# Designing a nanobody against a glutaredoxin domain-containing protein

Target, a glutaredoxin domain-containing protein: MKQIDWYYHRNSCNSCTKAQEFLEQNNLTPVETVNCKKEPIDAGELKERLKKVDRVLVTRGKKILELDPKADAEEILSTAIGRSGNLRAPSMRQGSLLLVGYNDEIYTRLQ

Starting nanobody, numbered sequentially along the chain: QVQLQESGGGLVQAGDSLRLSCAASGRTDDIDYMGWFRQAPGKEREFVAASGFKTYYADSVKGRFTISRNNAKNTVYLQMNSLKPEDTAVYYCVAAEHLWRKLLHRRGVYDYWGQGTQVTVSS

Folding the sequences together gives this model.
């Protein structure tokens, strides 16, 4: 499994605990780890980070939305940004693939 | 902005038990990991145990030492049973906001360090 370039997490978060357990079970340690409380990623910052991304997967309950940053920029911002105005945690980027949120199936899409 | 205070060190005989405590104060709601390192005379600091969402131990202490944590009190404990002279060291409480399991043994991943408490085990 390819390395994870960065991982965005929130302390004391059940979904983030599950995401970390998955990564550790697969011997993956992200190159960069970002704490959302210290370095929140708002819509503007997300736009900048999307410049390296050509596929976005966003959880919606048990479902996974597959979005294209070139075609679906507004939908990405509206679905990936939570009620706080910041990127939902957990999130991670593997190469040009961005995953947002956690459910039982989203990490099966990692390469 | 987090302070760590150890207590419970002392002089004991081989085979005895000892319990260390470490209380964290300050901005402790950002601390997901607490644990212990030790430094024997003339040696480098080494990992002993850590408590996060699971507990982790150095091989040299597995089965003899038990780490536990009371999150409501921001306190971590190290129960040390069947002590040996080789366990003689200064024991340091450590804390980190976040870390990865494979890096637990590295001193550099811990944000906060206590002053240390001496444990001496005589034969």
């Amino acid at each position: 499994m390819k390395q994870i370039d960065w991982y965005y997490h929130r302390n004391s978060c059940n979904s983030c605990t599950k995401a970390q357990e998955f990564l550790e079970q697969n011997n993956l340690t992200p190159v960069e780890t970002v704490n959302c409380k210290k370095e929140p990623i708002d819509a503007g910052e997300l736009k900048e980070r999307l410049k390296k991304v050509d596929r976005v997967l966003v959880t919606r309950g048990k479902k996974i939305l597959e979005l294209d940053p070139k075609a679906d920029a507004e939908e990405i911002l509206s679905t990936a940004i939570g009620r706080s105005g910041n990127l939902r945690a957990p999130s991670m980027r593997q190469g040009s693939l961005l995953l947002v949120g956690y459910n039982d199936e989203i990490y099966t899409r990692l390469q | 902005q987090v302070q760590l205070q150890e207590s419970g060190g002392g002089l004991v005989q081989a085979g005895d038990s000892l319990r260390l405590s470490c209380a964290a104060s300050g901005r402790t709601d950002d601390i997901d990991y607490m644990g212990w390192f030790r430094q024997a005379p003339g040696k480098e600091r080494e990992f002993v145990a850590a408590s996060g969402f699971k507990t982790y131990y150095a091989d040299s202490v597995k089965g003899r030492f038990t780490i536990s944590r009371n999150n409501a009190k921001n306190t971590v404990y190290l129960q040390m049973n069947s002590l040996k002279p080789e366990d003689t060291a200064v024991y340091y409480c450590v804390a980190a906001e976040h870390l990865w399991r494979k890096l637990l043994h590295r001193r550099g991943v811990y944000d906060y360090w206590g002053q240390g408490t001496q444990v001496t085990v005589s034969s």

Every structure and every effect on binding described here came from computation rather than experiment.

Design 1. Judged against the starting nanobody, D30S+L99Q conferred diminished predicted binding. Asp30 in CDR1 had formed a salt bridge with target Lys37, and Leu99 in CDR3 a backbone hydrogen bond with target Gln20. The variant could not be placed reliably. Serine cannot keep the ion pair, a plausible cost, but the two changes were not separated. The starting sequence remained the incumbent.

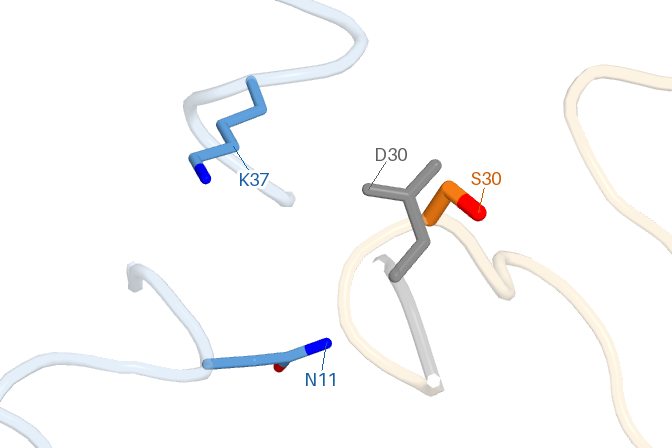
D30S beside target Asn11 and Lys37, with the old side chain gray, the new one orange and target residues blue. Dashes in these pictures mark polar contacts in a single prediction; the text counts only contacts that most of the models share.

Design 2. The predicted affinity of the E97Y variant, set against the incumbent, came out ahead. Glu97 in CDR3 had paired with target Lys38. Tyrosine gave up that charge but kept the backbone hydrogen bond to target Asn11, lay against Asn11, Asn35 and Lys38, and hydrogen-bonded to Asn35. The broader contact apparently repaid the lost salt bridge, and Tyr97 was carried forward.

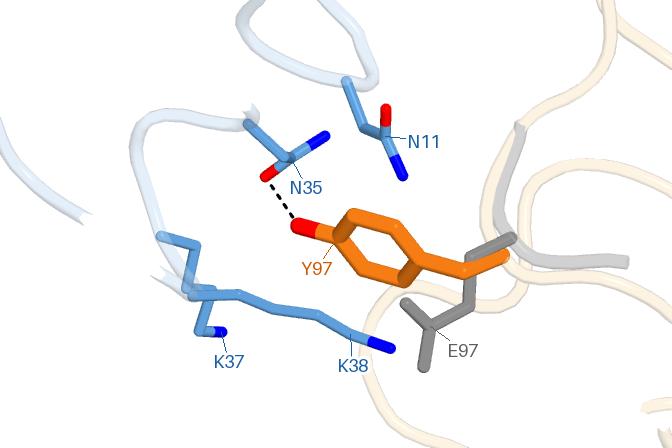
E97Y among target Asn11, Asn35, Lys37 and Lys38.

Design 3. Modelled binding by the W100F variant trailed far behind the incumbent's. Trp100 in CDR3 had contacted target Tyr7, Gln20, Leu23, Glu24, Thr29 and Pro30 and hydrogen-bonded to Thr33. Phenylalanine is smaller and lacks the indole NH, which may explain why no dependable complex emerged in this background. Tryptophan stayed.

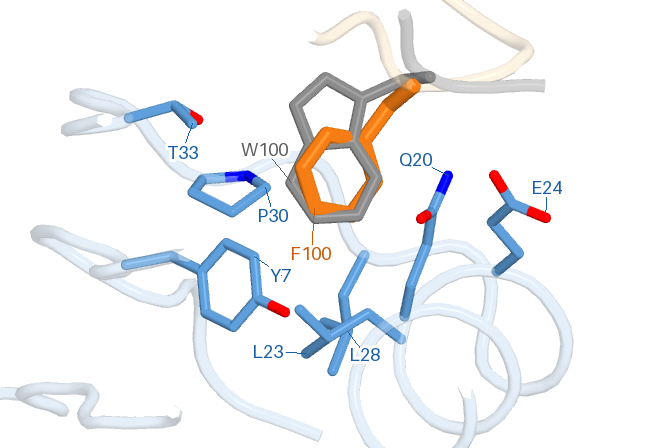
W100F with target residues including Tyr7, Leu23, Pro30 and Thr33.

Design 4. D29N+F53K raised the predicted affinity, and both changes were kept. In CDR1, Asn29 let go of the aspartate's salt bridge to target Lys37. In CDR2, the phenyl ring against target Thr17 and Gln20 gave way to a lysine hydrogen-bonded to Thr17. Binder Tyr33 and Tyr97 also lost their hydrogen bonds to target Gln20 and Asn35, respectively. Lysine may suit this polar helix face, but the contacts do not readily explain the gain.

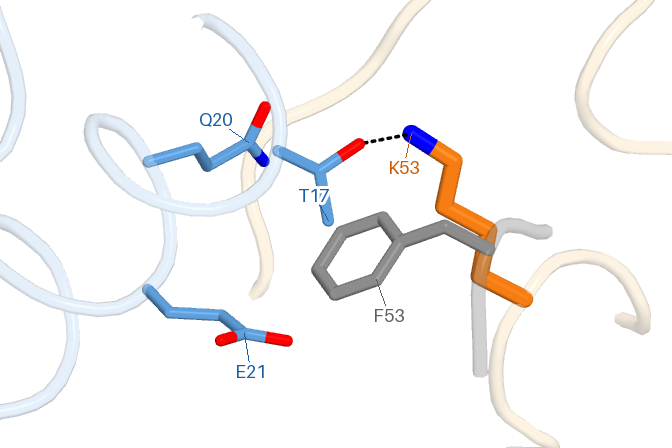
F53K beside target Thr17, Gln20 and Glu21.

Design 5. Next came D32Y+Y97Q+H98Y, and computed affinity worsened sharply. Binder Asp32 had only grazed target Asn11, whereas Tyr97 had rested on target Asn11, Asn35 and Lys37, and His98 on target His9 and Gln20, hydrogen-bonding to the latter. Two new tyrosines may have crowded the site, but without a trustworthy model the cause stayed open. All three changes were dropped.

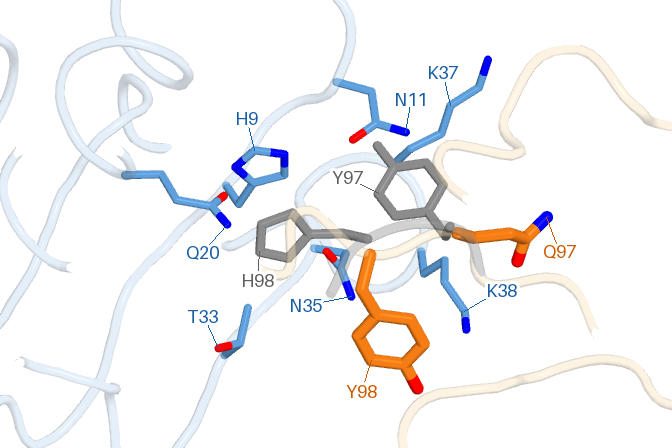
H98Y and Y97Q laid onto the earlier design's pose, near target His9, Asn11, Gln20 and Asn35.

Design 6. Relative to the incumbent, D32N+R101P conferred greatly diminished predicted binding and was set aside. Asp32 in CDR1 had been marginal to the interface, while Arg101 in CDR3 had made a backbone hydrogen bond to target Glu24. Proline has no amide hydrogen and restricts the backbone, which this version of the loop may have tolerated poorly, though the variant's placement was too uncertain to tell.

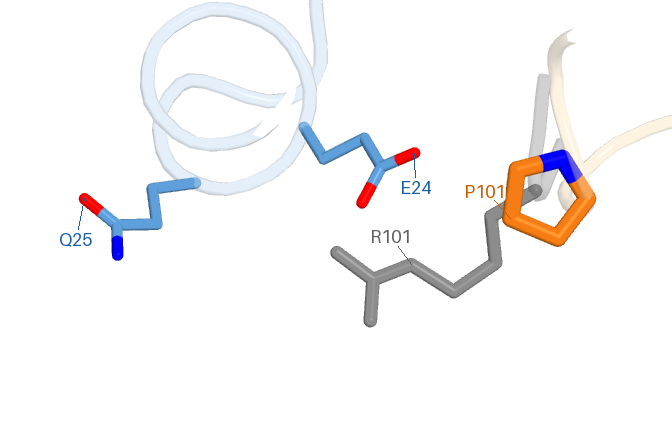
R101P beside target Glu24 and Gln25.

Design 7. The expected affinity of D32N+G52R+H98L came out ahead, making it the incumbent. Where Gly52 in CDR2 had offered no lasting contact, arginine lay against target Gln20 and formed salt bridges with Glu21 and Glu24. Leu98 gave up histidine's hydrogen bond to target Gln20 and settled against Tyr7, His9 and Thr33, while binder Asn32 picked up a bond to Gln20. Binder Tyr33 and Tyr97 gained hydrogen bonds to target Glu24 and Asn35, although binder Arg27 approached the like charge of target Lys37. Complementing the acidic helix probably helped, but the credit belongs to the set.

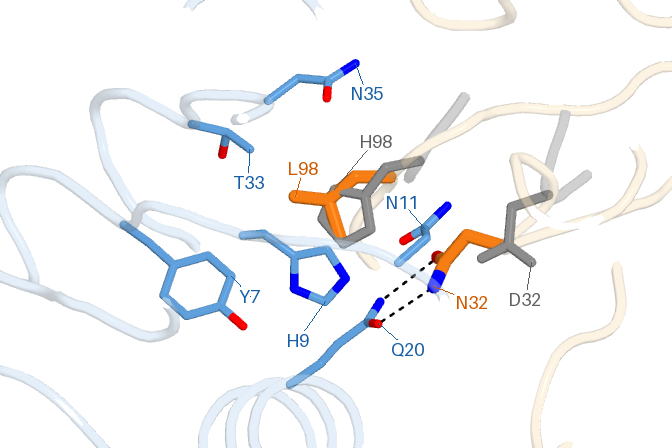
H98L and D32N with target residues including Tyr7, His9, Gln20 and Thr33.

Design 8. Predicted binding by D30S+L99F fell well short of the incumbent's, and neither change survived. Binder Asp30 had held target Asn11 and Lys37, and Leu99 had bonded through the backbone to target Gln20. As in design 1, serine at 30 accompanied an unresolved complex, but again position 99 changed with it, so either could be responsible.

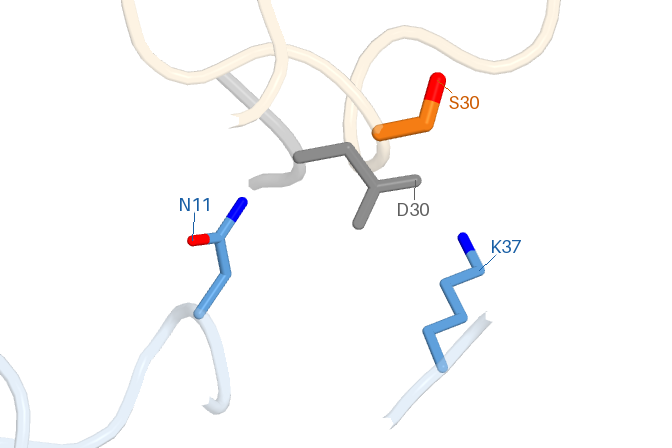
D30S next to target Asn11 and Lys37.

Design 9. Y97E+W100F raised the modelled affinity and was adopted. Glu97 recovered its salt bridge to target Lys38 and, unlike the original glutamate, also hydrogen-bonded to Asn35. Phe100 lost tryptophan's hydrogen bond but still sat among target Tyr7, Gln20, Leu23, Glu24, Pro30 and Thr33, while binder Lys102 picked up contact with target Thr29. Given design 3, phenylalanine's value seems to depend on its surroundings, whether Glu97 or the intervening changes.

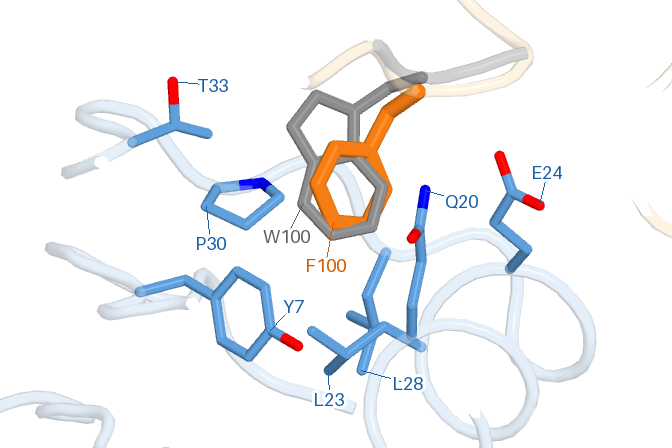
W100F amid target Tyr7, Gln20, Leu23, Glu24, Pro30 and Thr33.

Design 10. With Y33R+R101W, predicted affinity worsened greatly, and the incumbent stood. Arg33 in CDR1 replaced tyrosine's hydrogen bond and packing at target Glu24 with a salt bridge. Trp101 kept the backbone bond to Glu24 and added contact with it and target Asn27. Despite some gains elsewhere, binder Asn29, Glu97 and Leu103 lost interactions with target Ser12, Asn35 and Thr29, respectively, suggesting that attractive local contacts came at the expense of the overall fit.

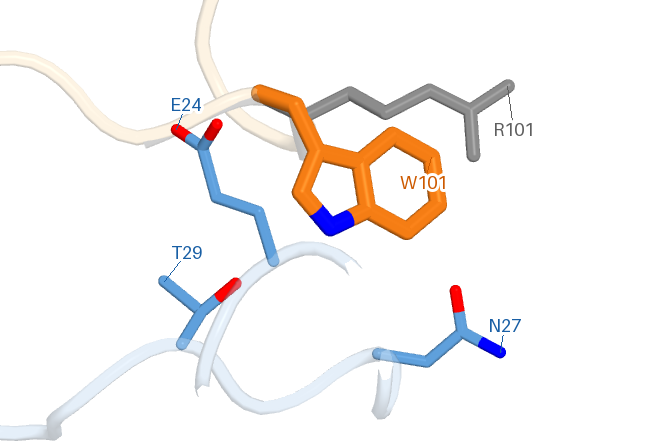
R101W beside target Glu24, Asn27 and Thr29.

Design 11. Judged against the incumbent, R52G+F100W conferred much weaker computed binding and was discarded. Trp100 regained its hydrogen bond to target Thr33, but Gly52 surrendered the contact with target Gln20 and both salt bridges. Binder Asn32 also lost its bond to Gln20, while binder Lys53 paired with target Glu21. Losing the arginine looks the likelier cause, though it was not tested alone.

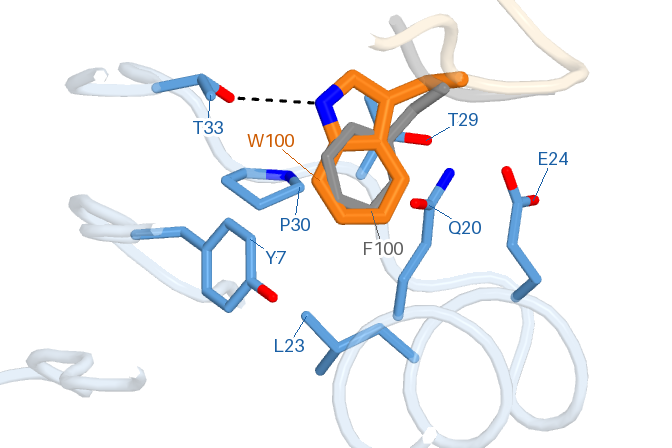
F100W with target residues including Tyr7, Leu23, Thr29 and Thr33.

Design 12. The predicted affinity of Y33H+R52K+R101Q came out far behind, leaving the incumbent in place. All three original residues had engaged target Glu24: Tyr33 by a hydrogen bond, Arg52 by a salt bridge and Arg101 through the backbone. No convincing complex was found. Lysine preserves the charge at 52, so reach and hydrogen-bond geometry around this glutamate may also matter.

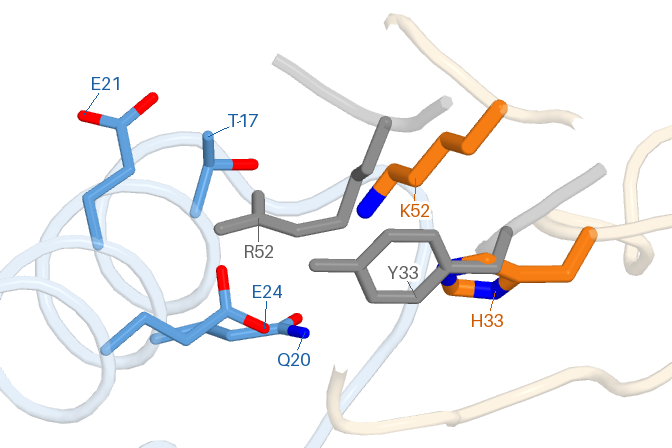
R52K and Y33H near target Thr17, Gln20, Glu21 and Glu24.

Design 13. Expected binding by D30Q+Y33H lagged far behind the incumbent's, and the pair was rejected. Glutamine removed the charge that Asp30 had offered target Lys37, and histidine is shorter than the tyrosine that had reached target Glu24. Two CDR1 attachments may have loosened at once, but the model was too uncertain to show new contacts.

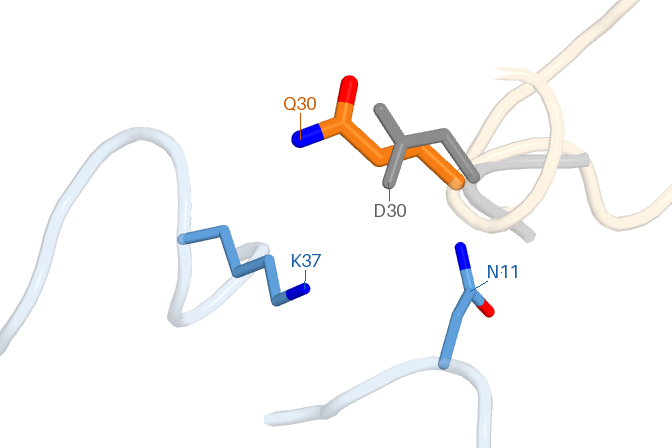
D30Q beside target Asn11 and Lys37.

Design 14. L98F+F100W+R106Q lowered the predicted affinity substantially and went no further. Phe98 added target Gln20 to leucine's contacts with His9 and Thr33, and Trp100 again hydrogen-bonded to target Thr33. Position 106 in CDR3 had no stable contact either way. However, binder Tyr33 lost its packing against target Glu24, Glu97 its bond to target Asn35, and Lys102 its contact with target Thr29. Two enlarged side chains may have displaced their neighbours.

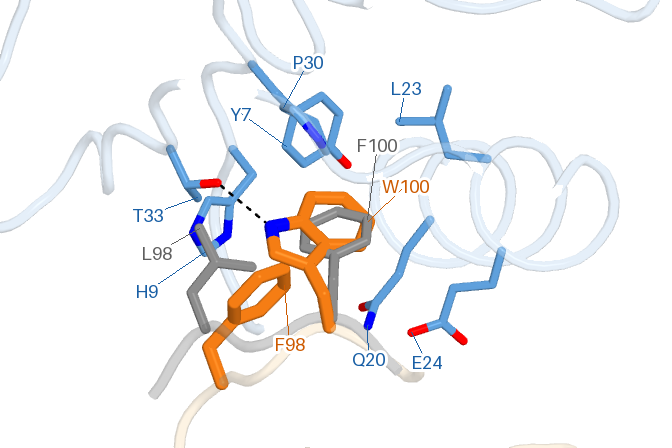
F100W and L98F with target residues including Tyr7, His9, Gln20 and Thr33.

Design 15. R52S+L98M followed, and modelled affinity worsened markedly, so neither was retained. Serine could not reproduce Arg52's salt bridges to target Glu21 and Glu24, and methionine put a more flexible chain where Leu98 had met target His9 and Thr33. Either could account for the lack of a well-defined binding mode.

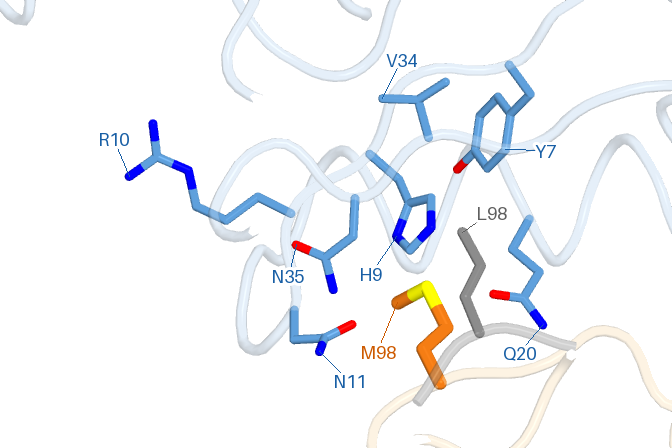
L98M with target residues including Tyr7, His9, Asn11 and Gln20.

Design 16. Compared with the incumbent, R101P+R107A conferred improved predicted binding and was carried forward. Pro101 exchanged the backbone hydrogen bond to target Glu24 for packing against it, while CDR3 position 107 made no persistent contact before or after. Binder Asn29 lost its bond to target Ser12, and Tyr33 its packing against Glu24, so contacts alone do not explain the gain. Proline may have stiffened a loop shape unavailable in design 6, or R107A may have helped indirectly.

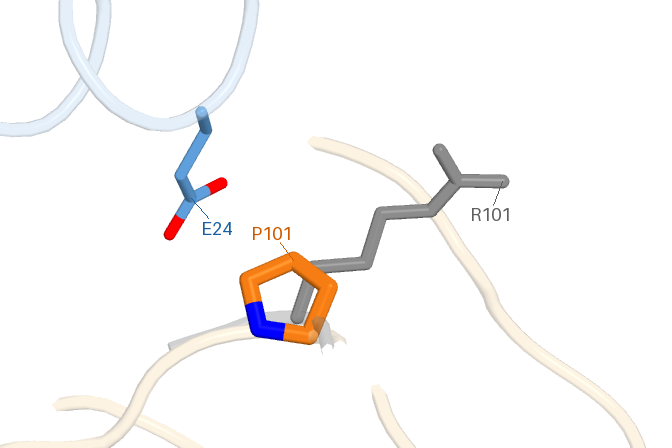
R101P next to target Glu24.

Design 17. The computed affinity of the L98S variant came out far behind the incumbent's. Leu98 had nestled against target Tyr7, His9 and Thr33 on the strands, and with serine the nanobody found no reliable orientation. This single change suggests that the patch needs more nonpolar bulk than a small hydroxyl side chain supplies. Leucine stayed.

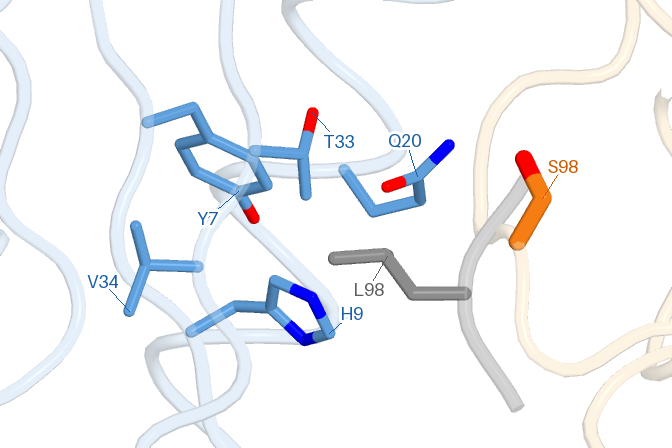
L98S among target Tyr7, His9, Gln20, Thr33 and Val34.

Design 18. Predicted binding by L98K+F100W trailed the incumbent's by a wide margin, and both changes were dropped. Binder Leu98 and Phe100 had shared target Tyr7 and Thr33, with the ring extending to Leu23 and Pro30. Burying a lysine beside a larger ring would probably be costly, although there was no credible complex to inspect.

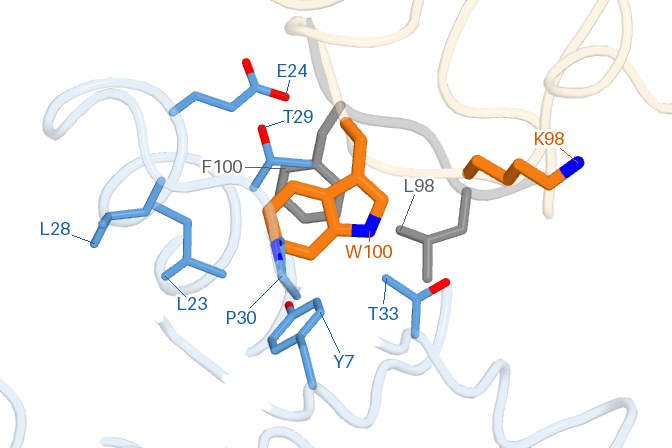
F100W and L98K laid onto the earlier design's pose, near target Tyr7, Leu23, Pro30 and Thr33.

Design 19. Y56H+L103H raised the expected affinity and became the incumbent. Tyr56 in CDR2 had just brushed target Glu24, and histidine there made no consistent contact. Leu103 in CDR3 had rested on target Thr29, which His103 only skimmed. Both peripheral contacts grew lighter, leaving the improvement unexplained.

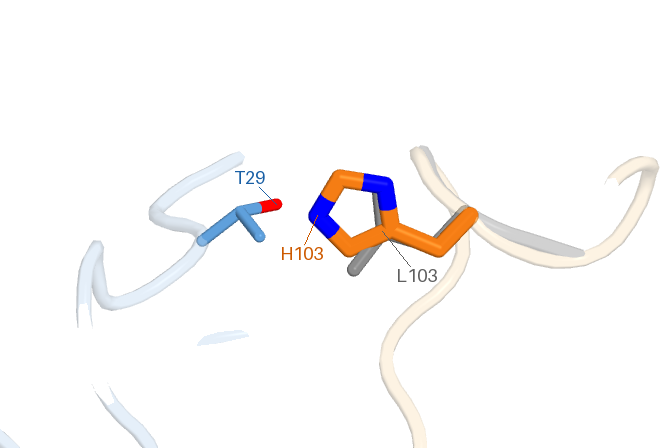
L103H beside target Thr29.

Design 19 was the best overall, with predicted binding far better than the starting nanobody's and a confidently modelled interface. It carried D29N+D32N+G52R+F53K+Y56H+H98L+W100F+R101P+L103H+R107A.

Final sequence: QVQLQESGGGLVQAGDSLRLSCAASGRTNDINYMGWFRQAPGKEREFVAASRKKTHYADSVKGRFTISRNNAKNTVYLQMNSLKPEDTAVYYCVAAELLFPKHLHRAGVYDYWGQGTQVTVSS

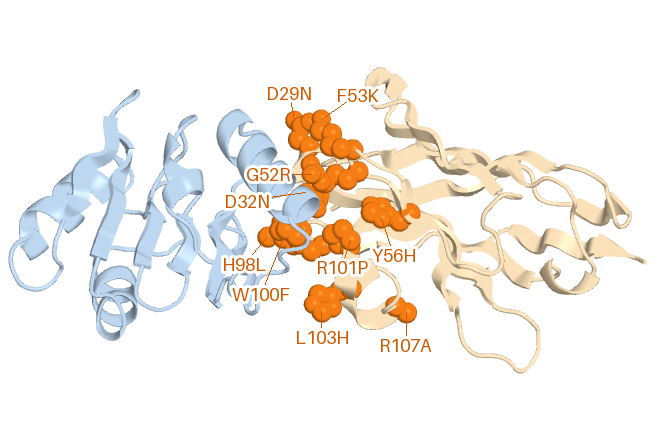
The whole final complex, with the target pale blue, the binder pale orange and side chains that differ from the start as orange spheres.

Against this target, the predictions favor a nonpolar CDR3 core flanked by complementary charges. The core is leucine at binder position 98, against target His9 and Thr33, and an aromatic ring at 100, among target Tyr7, Leu23 and Pro30. Tryptophan suited the early background and phenylalanine the later one, although no return to tryptophan was tested alone. Proline at 101 likewise appeared in an improved design only after its surroundings had changed.

Along the target helix, the favored binder offers Arg52 and Tyr33 to the acidic Glu24, with Asn32 and the backbone at 99 hydrogen-bonding to target Gln20. The target's basic loop is met by acids: binder Asp30 pairs with Lys37, and binder Glu97 and Asp111 with Lys38. Binder positions 30 and 97 also hold target Asn11 through backbone hydrogen bonds, and tyrosine was a workable alternative at 97.

The predictions argue most directly against a small polar residue at binder position 98. On the weaker evidence of combined changes, they also disfavor a charge there, enlarging 98 and 100 together, and replacing Asp30, Tyr33 or Arg52.